A protein loop poses a mixed chemical problem: its greasy side chains need cover, while its charges and exposed backbone need partners to replace water. The site here, on DNA-directed RNA polymerase subunit Rpo6 from TACK group archaea, is such a loop, with hydrophobic and acidic stretches and a helix at either end. The binder is a nanobody. Every structure and outcome below is computed, and none comes from a binding experiment.

Target sequence: MSKGNTSSSKFQVKIGPPWLTRFEKARILGIRALQISFGAPVLIPVEESENIDAIKIAERELEMGVLPIVIVRWTPEGRVQDIPLKFLKLSPP

Starting nanobody: QVQLVESGGGLVQAGGSLRLSCAASGSISGIYQMGWYRQAPGKQRELVAAILKAGIIVYADSVKGRFTISRDNAKNTVYLQMNSLKPGDTAVYYCNLLTKRGSKLYAYWGQGTQVTVSS

Structure prediction before any mutation:
């Protein structure tokens, strides 16, 4: 039985841990840094005293929660869950 | 070396309009992005709108459909047309320039212009 509960104020993570895994984080940061290197918009305020590269920008964008990203998790049995990044803790307990 | 000067702020009634300007001067090379941030009292500075070197535009969700960013490349000037203003738009608006040298980005900021929207 498939149930499409994709948006709710009662969102629950059903596949994987309730935090962003290190592999998901590395993929997000790598892709985002690449996007910035190719001229994507920077979504965070950068201080005048900083000279900052794309990977550091991506890290701060992730930390500040400004990335509108949906994580897709799946199991070998064929279950799939779309998880908006805002519902995941940024590090394990 | 790089100076950003904002203008066009002021007091306006809800539903009204304002147009902000930001002129960049000095030794400007490697423009990556120009845009506007805003900061309300007690809040963190947030992106309002930006226009990239290639002309790609981004808006904050809260201003989409009401605000329009544009630029004049000949004058290194960016504009923000703000329509249907709401009291929640009240903030100091800061012009921002990002330049790129090699793999690094460098930020420049204006001193800000106050926008106050009364009900």
């Amino acid at each position: 039985m498939s149930k499409g509960n994709t948006s709710s104020s009662k969102f629950q993570v059903k596949i994987g841990p309730p935090w962003l895994t290190r592999f998901e984080k590395a993929r997000i940061l790598g892709i985002r840094a690449l996007q910035i290197s190719f001229g994507a918009p920077v979504l965070i305020p950068v201080e005048e005293s900083e000279n900052i590269d794309a990977i550091k920008i991506a890290e701060r964008e992730l930390e500040m929660g400004v990335l509108p990203i949906v994580i897709v998790r799946w199991t070998p049995e064929g279950r799939v869950q779309d998880i908006p990044l805002k519902f995941l803790k940024l590090s394990p307990p | 070396q790089v100076q950003l000067v904002e203008s066009g702020g002021g007091l306006v009634q809800a539903g009204g309009s304002l147009r902000l300007s930001c002129a960049a001067s000095g030794s400007i090379s490697g423009i990556y992005q120009m845009g506007w941030y805003r900061q309300a009292p007690g809040k963190q500075r947030e992106l309002v709108a930006a226009i990239l070197k290639a002309g790609i535009i981004v808006y904050a969700d809260s201003v989409k459909g009401r605000f329009t960013i544009s630029r004049d490349n000949a004058k290194n000037t960016v504009y923000l047309q703000m329509n249907s203003l709401k009291p929640g738009d009240t903030a100091v608006y800061y012009c921002n320039l990002l330049t790129k040298r090699g793999s690094k980005l460098y930020a420049y900021w204006g001193q800000g212009t106050q926008v106050t929207v009364s009900s």

Residues are numbered sequentially along each chain, without an antibody numbering scheme. All mutations are in the nanobody, whose binding loops are CDR1, CDR2 and CDR3. Each mutant is built on and compared with the baseline, the best design so far.

## Mutant 1

CDR1's Tyr32 hydrogen-bonds to the backbone of target Ile36 and Ala40, while CDR3's Leu98 rests against target Val42 and Val46. Would you expect Tyr32 to His and Leu98 to Val to destabilise the modelled complex?

Result: Yes, it is predicted to be less stable. His32 keeps the bond to Ala40 but only touches Ile36, and Val98 loses steady contact. Both side chains may be too short.

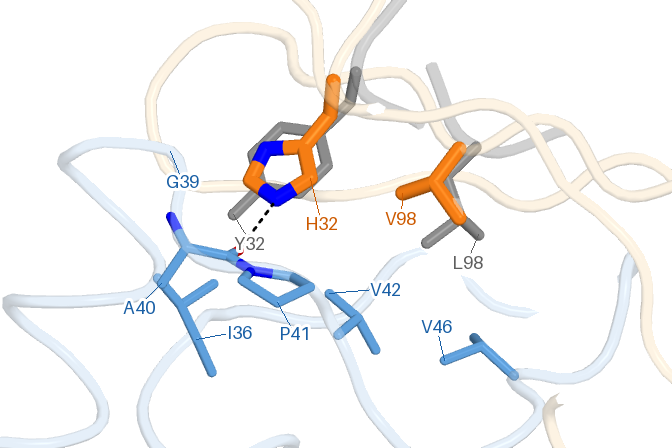
Tyr32 to His and Leu98 to Val near target Ile36, Ala40, Val42 and Val46, with old side chains gray, new ones orange and target residues blue. Only one of the repeated predictions is pictured each time, with dashes for its possible hydrogen bonds; some don't hold up in repeat predictions, and the text doesn't count them.

## Mutant 2

Leu98 covers the two target valines, and CDR3's Tyr106 lies against target Asn51. True or false: Leu98 to His with Tyr106 to Gln is predicted to bind less tightly than the baseline.

Result: True, by a wide margin, and no reliable pose emerges. A polar histidine plausibly suits the valines poorly, though either mutation could be responsible.

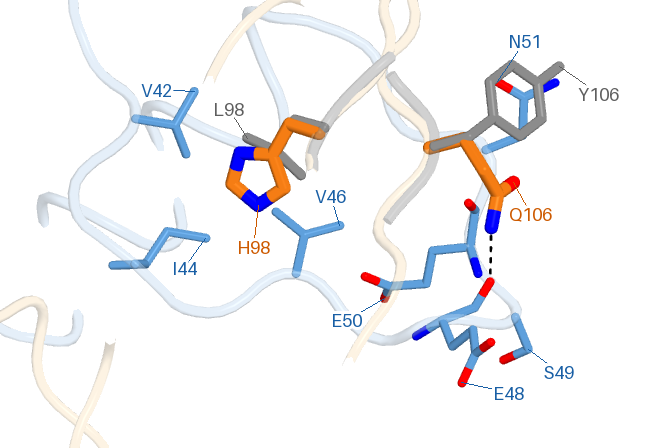
Leu98 to His and Tyr106 to Gln near target Val42, Val46 and Asn51.

## Mutant 3

In CDR3, Leu105 pairs backbones with target Ile52 and touches target Ile57, while Ala107 meets target Val46. Do Leu105 to Trp and Ala107 to Val improve predicted binding, or are they a liability?

Result: They are a large predicted liability, leaving the docking uncertain. Both add bulk, which may crowd CDR3 away from the target loop.

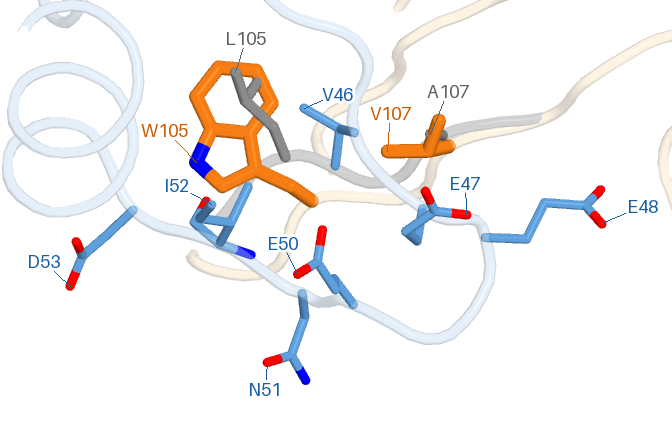
Leu105 to Trp and Ala107 to Val, overlaid on the baseline pose near target Val46 and Ile52.

## Mutant 4

CDR1's Gln33 touches target Val42 and hydrogen-bonds to its backbone; CDR3's Tyr108 only grazes target Glu48. Would you expect Gln33 to Val and Tyr108 to Trp to destabilise the modelled complex?

Result: Yes, severely, and the prediction gives no trustworthy arrangement. Valine's side chain cannot hydrogen-bond, making position 33 the likelier culprit.

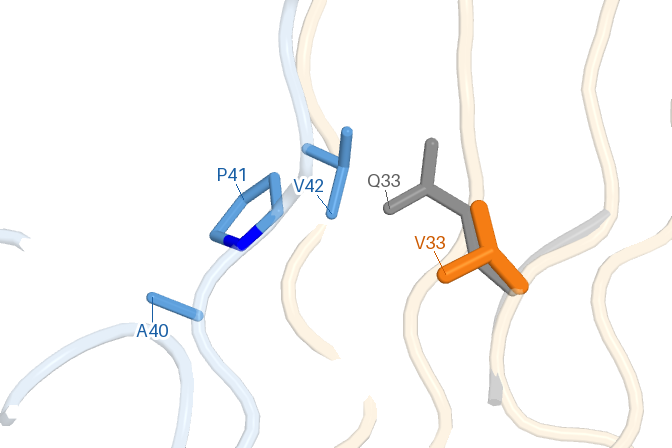
Gln33 to Val, overlaid on the baseline pose near target Pro41 and Val42.

## Mutant 5

Leu105 contacts target Ile52 and Ile57, and Tyr108 skirts target Glu48. True or false: Leu105 to Tyr with Tyr108 to Asp weakens predicted binding.

Result: False; predicted binding is roughly equal, and the baseline stays. Tyr105 keeps its predecessor's contacts and adds target Ile36, Asp53 and Ala54, with a hydrogen bond to the Ile36 backbone. Asp108, however, puts negative charge near Glu48, so a gain and a penalty may cancel.

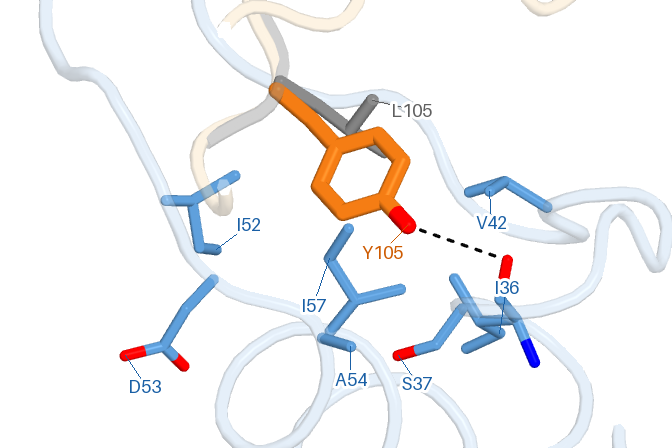
Leu105 to Tyr among target Ile36, Ile52, Asp53, Ala54 and Ile57.

## Mutant 6

CDR2's Leu52 covers target Ala40 and Pro41, while Leu105, Tyr106 and Tyr108 lie by target Ile57, Asn51 and Glu48 respectively. Do Leu52 to Phe, Leu105 to Ile, Tyr106 to Gln and Tyr108 to Gly help or hinder predicted binding?

Result: They hinder it greatly in the model. Phe52 trades Ala40 for target Gly39 and the others keep their partners, so the contacts do not explain the drop.

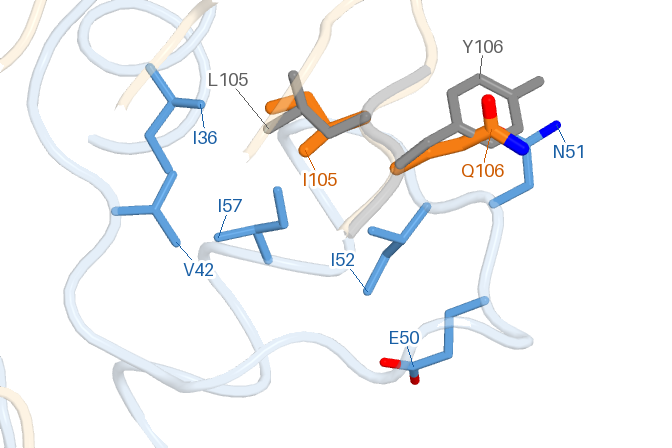
Leu105 to Ile and Tyr106 to Gln near target Asn51, Ile52 and Ile57.

## Mutant 7

CDR2's Ile56 has no steady partner, and Tyr106 leans on target Asn51. Would you expect Ile56 to Asn and Tyr106 to Arg to destabilise the modelled complex?

Result: No, it is predicted to be more stable, and this mutant becomes the baseline. Asn56 also lacks steady contact, and Arg106 only brushes target Glu48, Glu50 and Asn51. Positive charge near the glutamates may help, as may removing an exposed greasy side chain.

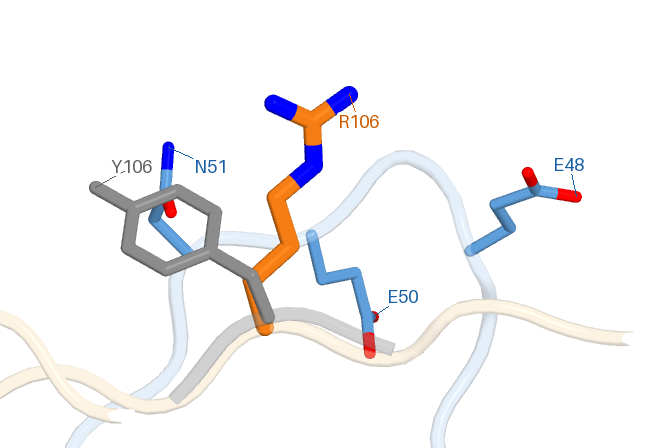
Tyr106 to Arg beside target Glu48, Glu50 and Asn51.

## Mutant 8

Leu98 still covers target Val42 and Val46, with Tyr108 at the fringe of target Glu48. True or false: Leu98 to Lys with Tyr108 to Phe loosens predicted binding.

Result: True, predicted binding is far weaker, with no dependable pose. Burying lysine's charge against valines probably costs more than losing a peripheral hydroxyl.

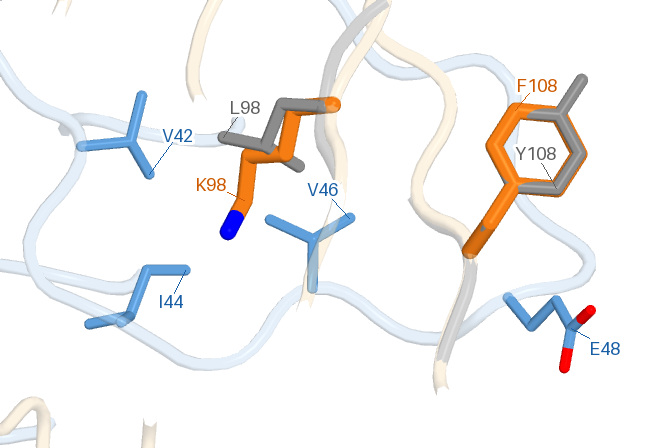
Leu98 to Lys and Tyr108 to Phe, overlaid on the baseline pose near target Val42, Val46 and Glu48.

## Mutant 9

Gln33 bonds to the backbone of target Val42, and Ala107 sits against target Val46. Are Gln33 to Met and Ala107 to Phe a predicted improvement or a liability?

Result: They are a major predicted liability, and the nanobody cannot be placed with confidence. Methionine lacks glutamine's amide, and phenylalanine may not fit alanine's space.

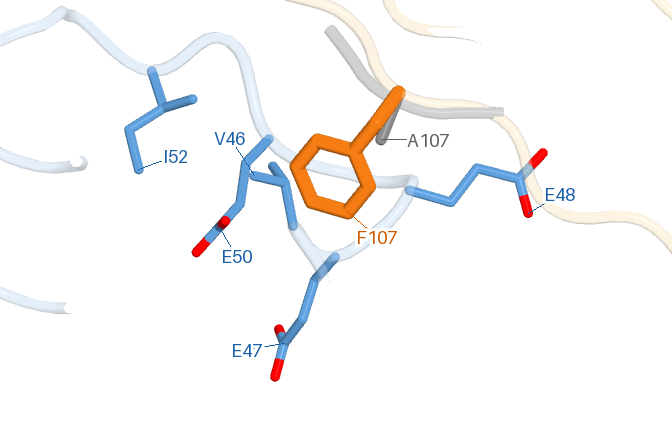
Ala107 to Phe, overlaid on the baseline pose near target Val46, Glu47 and Glu48.

## Mutant 10

Tyr32 bonds to the backbone of target Ile36 and Ala40 and covers target Gly39 and Val42. CDR3's Ser103 lightly touches target Ile52 to Ala54. Would you expect Tyr32 to Gln and Ser103 to Thr to destabilise the modelled complex?

Result: Yes, the predicted loss is large. Gln32 retains Ile36 and Gly39 but gives up Ala40 and Val42, while Thr103 behaves like serine. The missing ring is the likelier cause.

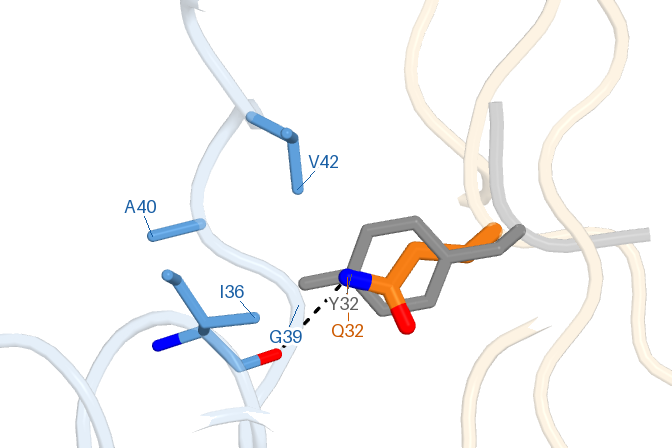
Tyr32 to Gln near target Ile36, Gly39, Ala40 and Val42.

## Mutant 11

Gln33 holds target Val42, Leu52 touches target Pro41, Leu105 meets target Ile52 and Ile57, and Tyr108 grazes target Glu48. True or false: combining Gln33 to Asn, Leu52 to Ile, Leu105 to Asp and Tyr108 to Arg weakens predicted binding.

Result: True, drastically, with no credible pose predicted. Asn33 may fall short of the backbone, and Asp105 brings charge to a hydrophobic patch, but four mutations obscure the cause.

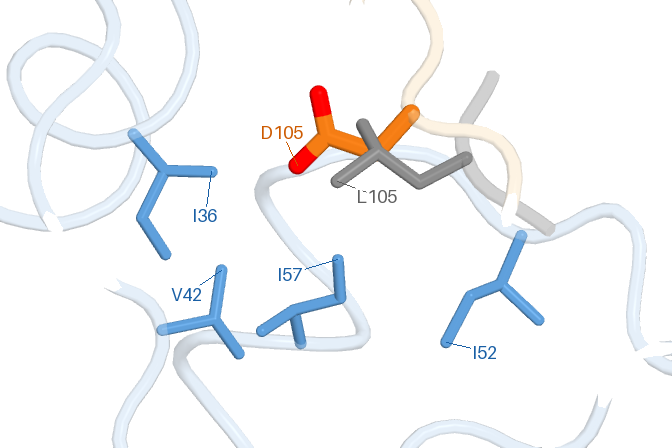
Leu105 to Asp near target Ile36, Val42, Ile52 and Ile57.

## Mutant 12

CDR1's Ser29 has no steady contact. Leu52 touches target Pro41, Leu98 both target valines, and Ala107 target Val46. Do Ser29 to Thr, Leu52 to Thr, Leu98 to Ile and Ala107 to Gly improve predicted binding, or are they a liability?

Result: They improve predicted binding, and all four enter the baseline. Thr29 remains free, Thr52 adds a hydrogen bond to the backbone of target Gly39, and Ile98 keeps both valines. Gly107 pairs backbones with target Glu47 and Glu48, perhaps because losing the methyl group lets the chains approach. No mutation can take sole credit.

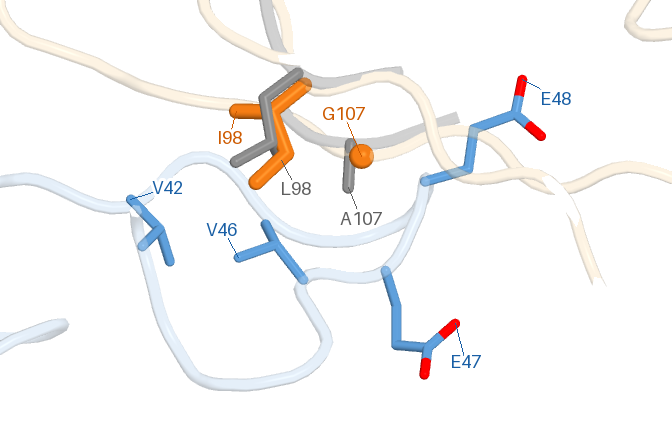
Ala107 to Gly and Leu98 to Ile near target Val42, Val46, Glu47 and Glu48.

## Mutant 13

Thr52 contacts target Gly39 and Pro41, and Leu105 target Ile52 and Ile57. Would you expect Thr52 to Ile and Leu105 to His to destabilise the modelled complex?

Result: No, predicted stability is about the same, and the baseline stands. The nanobody's Ile52 loses the Gly39 bond, while His105 keeps leucine's contacts and adds a bond to the backbone of target Ile52. These effects may offset each other.

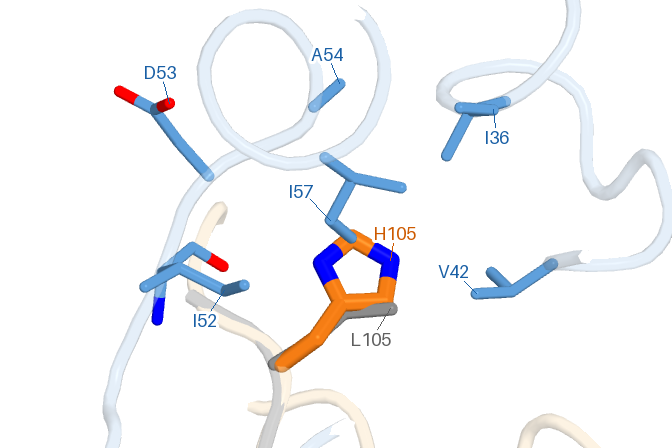
Leu105 to His near target Ile36, Ile52 and Ile57.

## Mutant 14

In this baseline, Asn56 bonds to the backbone of target Gly39 and Arg106 to that of target Glu48. CDR2's Val58 covers target Pro41 and Leu43, and Leu105 pairs with target Ile52. True or false: Asn56 to Ile, Val58 to His, Leu105 to Phe and Arg106 to Asp together weaken predicted binding.

Result: True, the predicted decline is steep. The pose shifts, taking His58 to target Pro45 and Phe105 to target Glu63 and Met64, while Ile56 and Asp106 have no steady partners. Repulsion between Asp106 and the acidic loop may contribute.

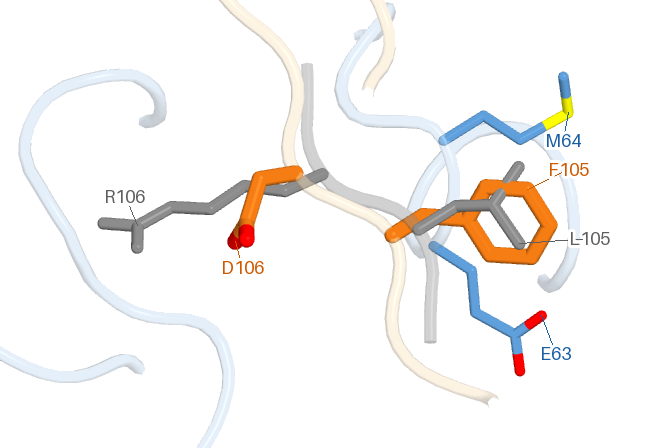
Leu105 to Phe and Arg106 to Asp, with the old binder overlaid on the new pose and target Glu63 and Met64 drawn.

## Mutant 15

Tyr32 bridges target Ile36 and Ala40, and Ile98 spans target Val42 and Val46. Do Tyr32 to Ile and Ile98 to Val help or hinder predicted binding?

Result: They are a heavy predicted liability. Neither new residue holds a steady contact, suggesting that hydrophobicity without enough reach is insufficient here.

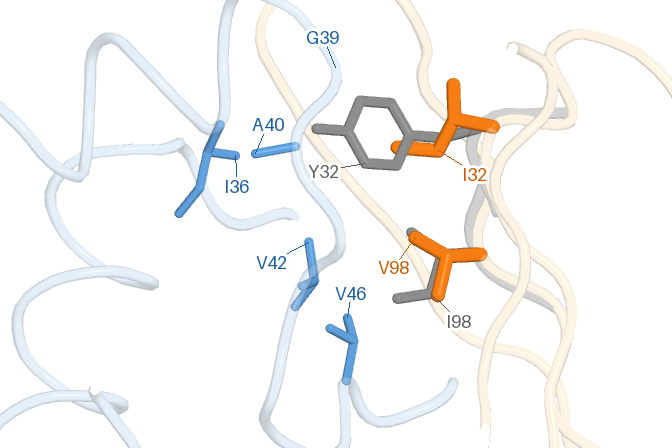
Tyr32 to Ile and Ile98 to Val near target Ile36, Ala40, Val42 and Val46.

## Mutant 16

CDR3's Lys100 now just brushes target Ser37, while Leu105 contacts target Ile52 and Ile57. Would you expect Lys100 to Arg and Leu105 to Tyr to destabilise the modelled complex?

Result: No, it is predicted to be stabilised, giving a new baseline. Arg100 hydrogen-bonds to the Ser37 backbone. Tyr105 keeps leucine's contacts and extends to target Ile36, Asp53 and Ala54. Both plausibly tie CDR3 to the flanking helices.

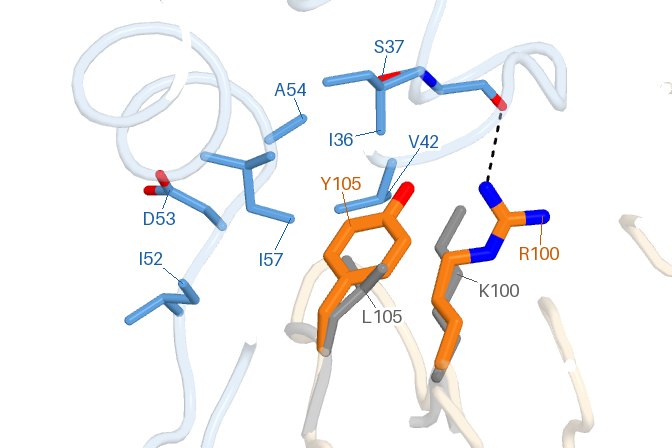
Lys100 to Arg and Leu105 to Tyr near target Ile36, Ser37, Ala54 and Ile57.

## Mutant 17

Asn56 bonds to target Gly39 and touches target Pro41, while Tyr105 spans both helices. True or false: Asn56 to Phe with Tyr105 to Gly weakens predicted binding.

Result: True, it is predicted to bind less tightly. Phe56 touches both partners without the hydrogen bond, Gly105 retains only its backbone pairing, and Arg100 releases target Ser37. Lost packing and lost bonds probably both matter.

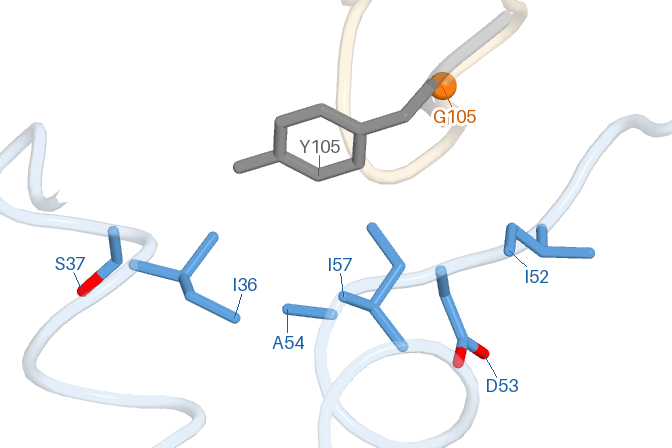
Tyr105 to Gly near target Ile36, Ile52, Ala54 and Ile57.

## Mutant 18

CDR3's Thr99 has no steady partner, and Ser103 skims target Ile52 to Ala54. Are Thr99 to Gln and Ser103 to Gly a predicted improvement or a liability?

Result: Neither; they are about neutral in the model and are not kept. Gln99 stays free and Gly103 stays marginal, suggesting that neither side chain contributes much.

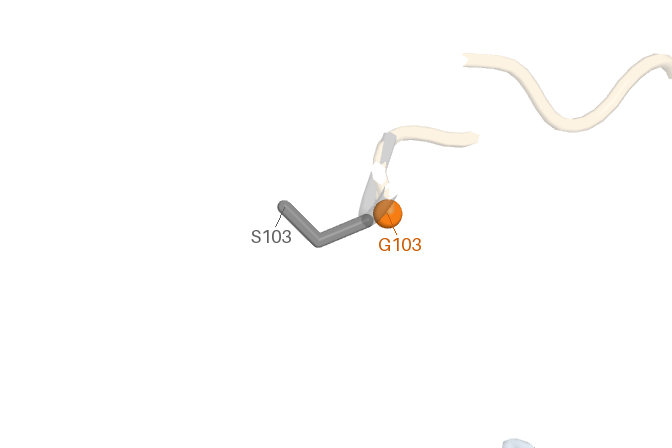
Ser103 to Gly, with no target residue close enough to draw.

## Mutant 19

CDR2's Lys53 makes no steady contact, and Val58 covers target Pro41 and Leu43. Would you expect Lys53 to Ser and Val58 to Tyr to destabilise the modelled complex?

Result: No, predicted stability changes little, and the baseline stays. Ser53 has no steady partner and Tyr58 covers the same pair, so there seems to be room for a ring but little reward.

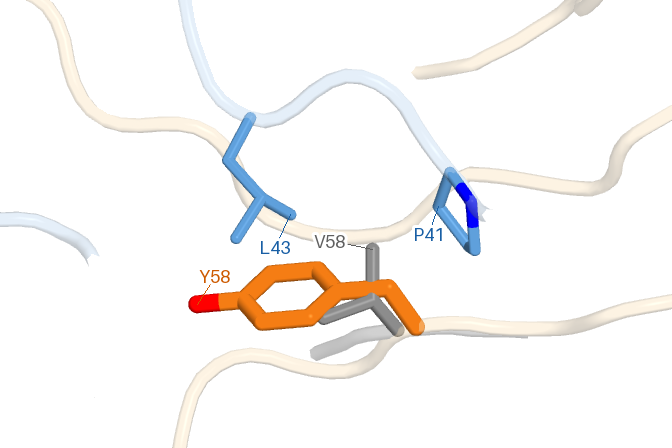
Val58 to Tyr beside target Pro41 and Leu43.

## What this target wants

The best design is mutant 16, predicted to bind far better than the start, with a confidently modelled interface. It carries Thr29, Thr52, Asn56, Ile98, Arg100, Tyr105, Arg106 and Gly107.

Final nanobody: QVQLVESGGGLVQAGGSLRLSCAASGSITGIYQMGWYRQAPGKQRELVAAITKAGNIVYADSVKGRFTISRDNAKNTVYLQMNSLKPGDTAVYYCNLITRRGSKYRGYWGQGTQVTVSS

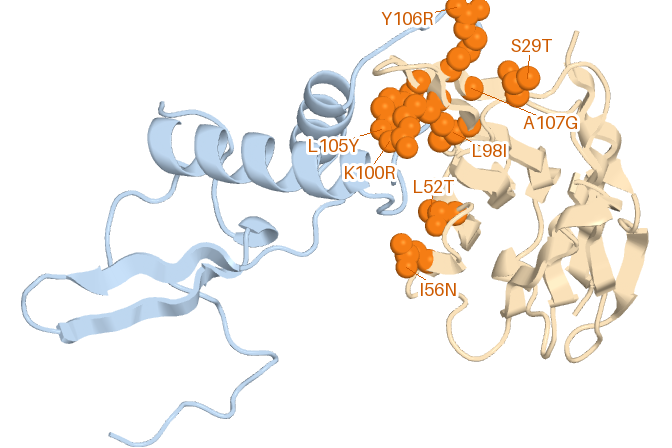
The final complex, with the target pale blue, the nanobody pale orange and side chains that differ from the start as orange spheres.

Because mutations always come in groups, single-position preferences remain inferences. The predictions favor a binder that hydrogen-bonds along the target's exposed backbone while covering its hydrophobic side chains. Tyr32 and Gln33 do both from target Ile36 to Val42, and every mutant replacing either fares worse. The framework's Tyr37, Leu47 and Trp109, never varied, hold target Leu43 to Glu47.

The predictions also favor leucine or isoleucine at nanobody position 98 against target Val42, tyrosine at 105 between the helices, and glycine at 107 for backbone pairing. Arginine appears to suit 100, by target Ser37, and 106, by the glutamates. Small polar residues at 52 and 56 fit beside target Gly39 and Pro41, though 52 seems to tolerate isoleucine.

They argue against short, polar or charged side chains at 98, bulk at 107, and negative charge at 105 or 106, and possibly at 108.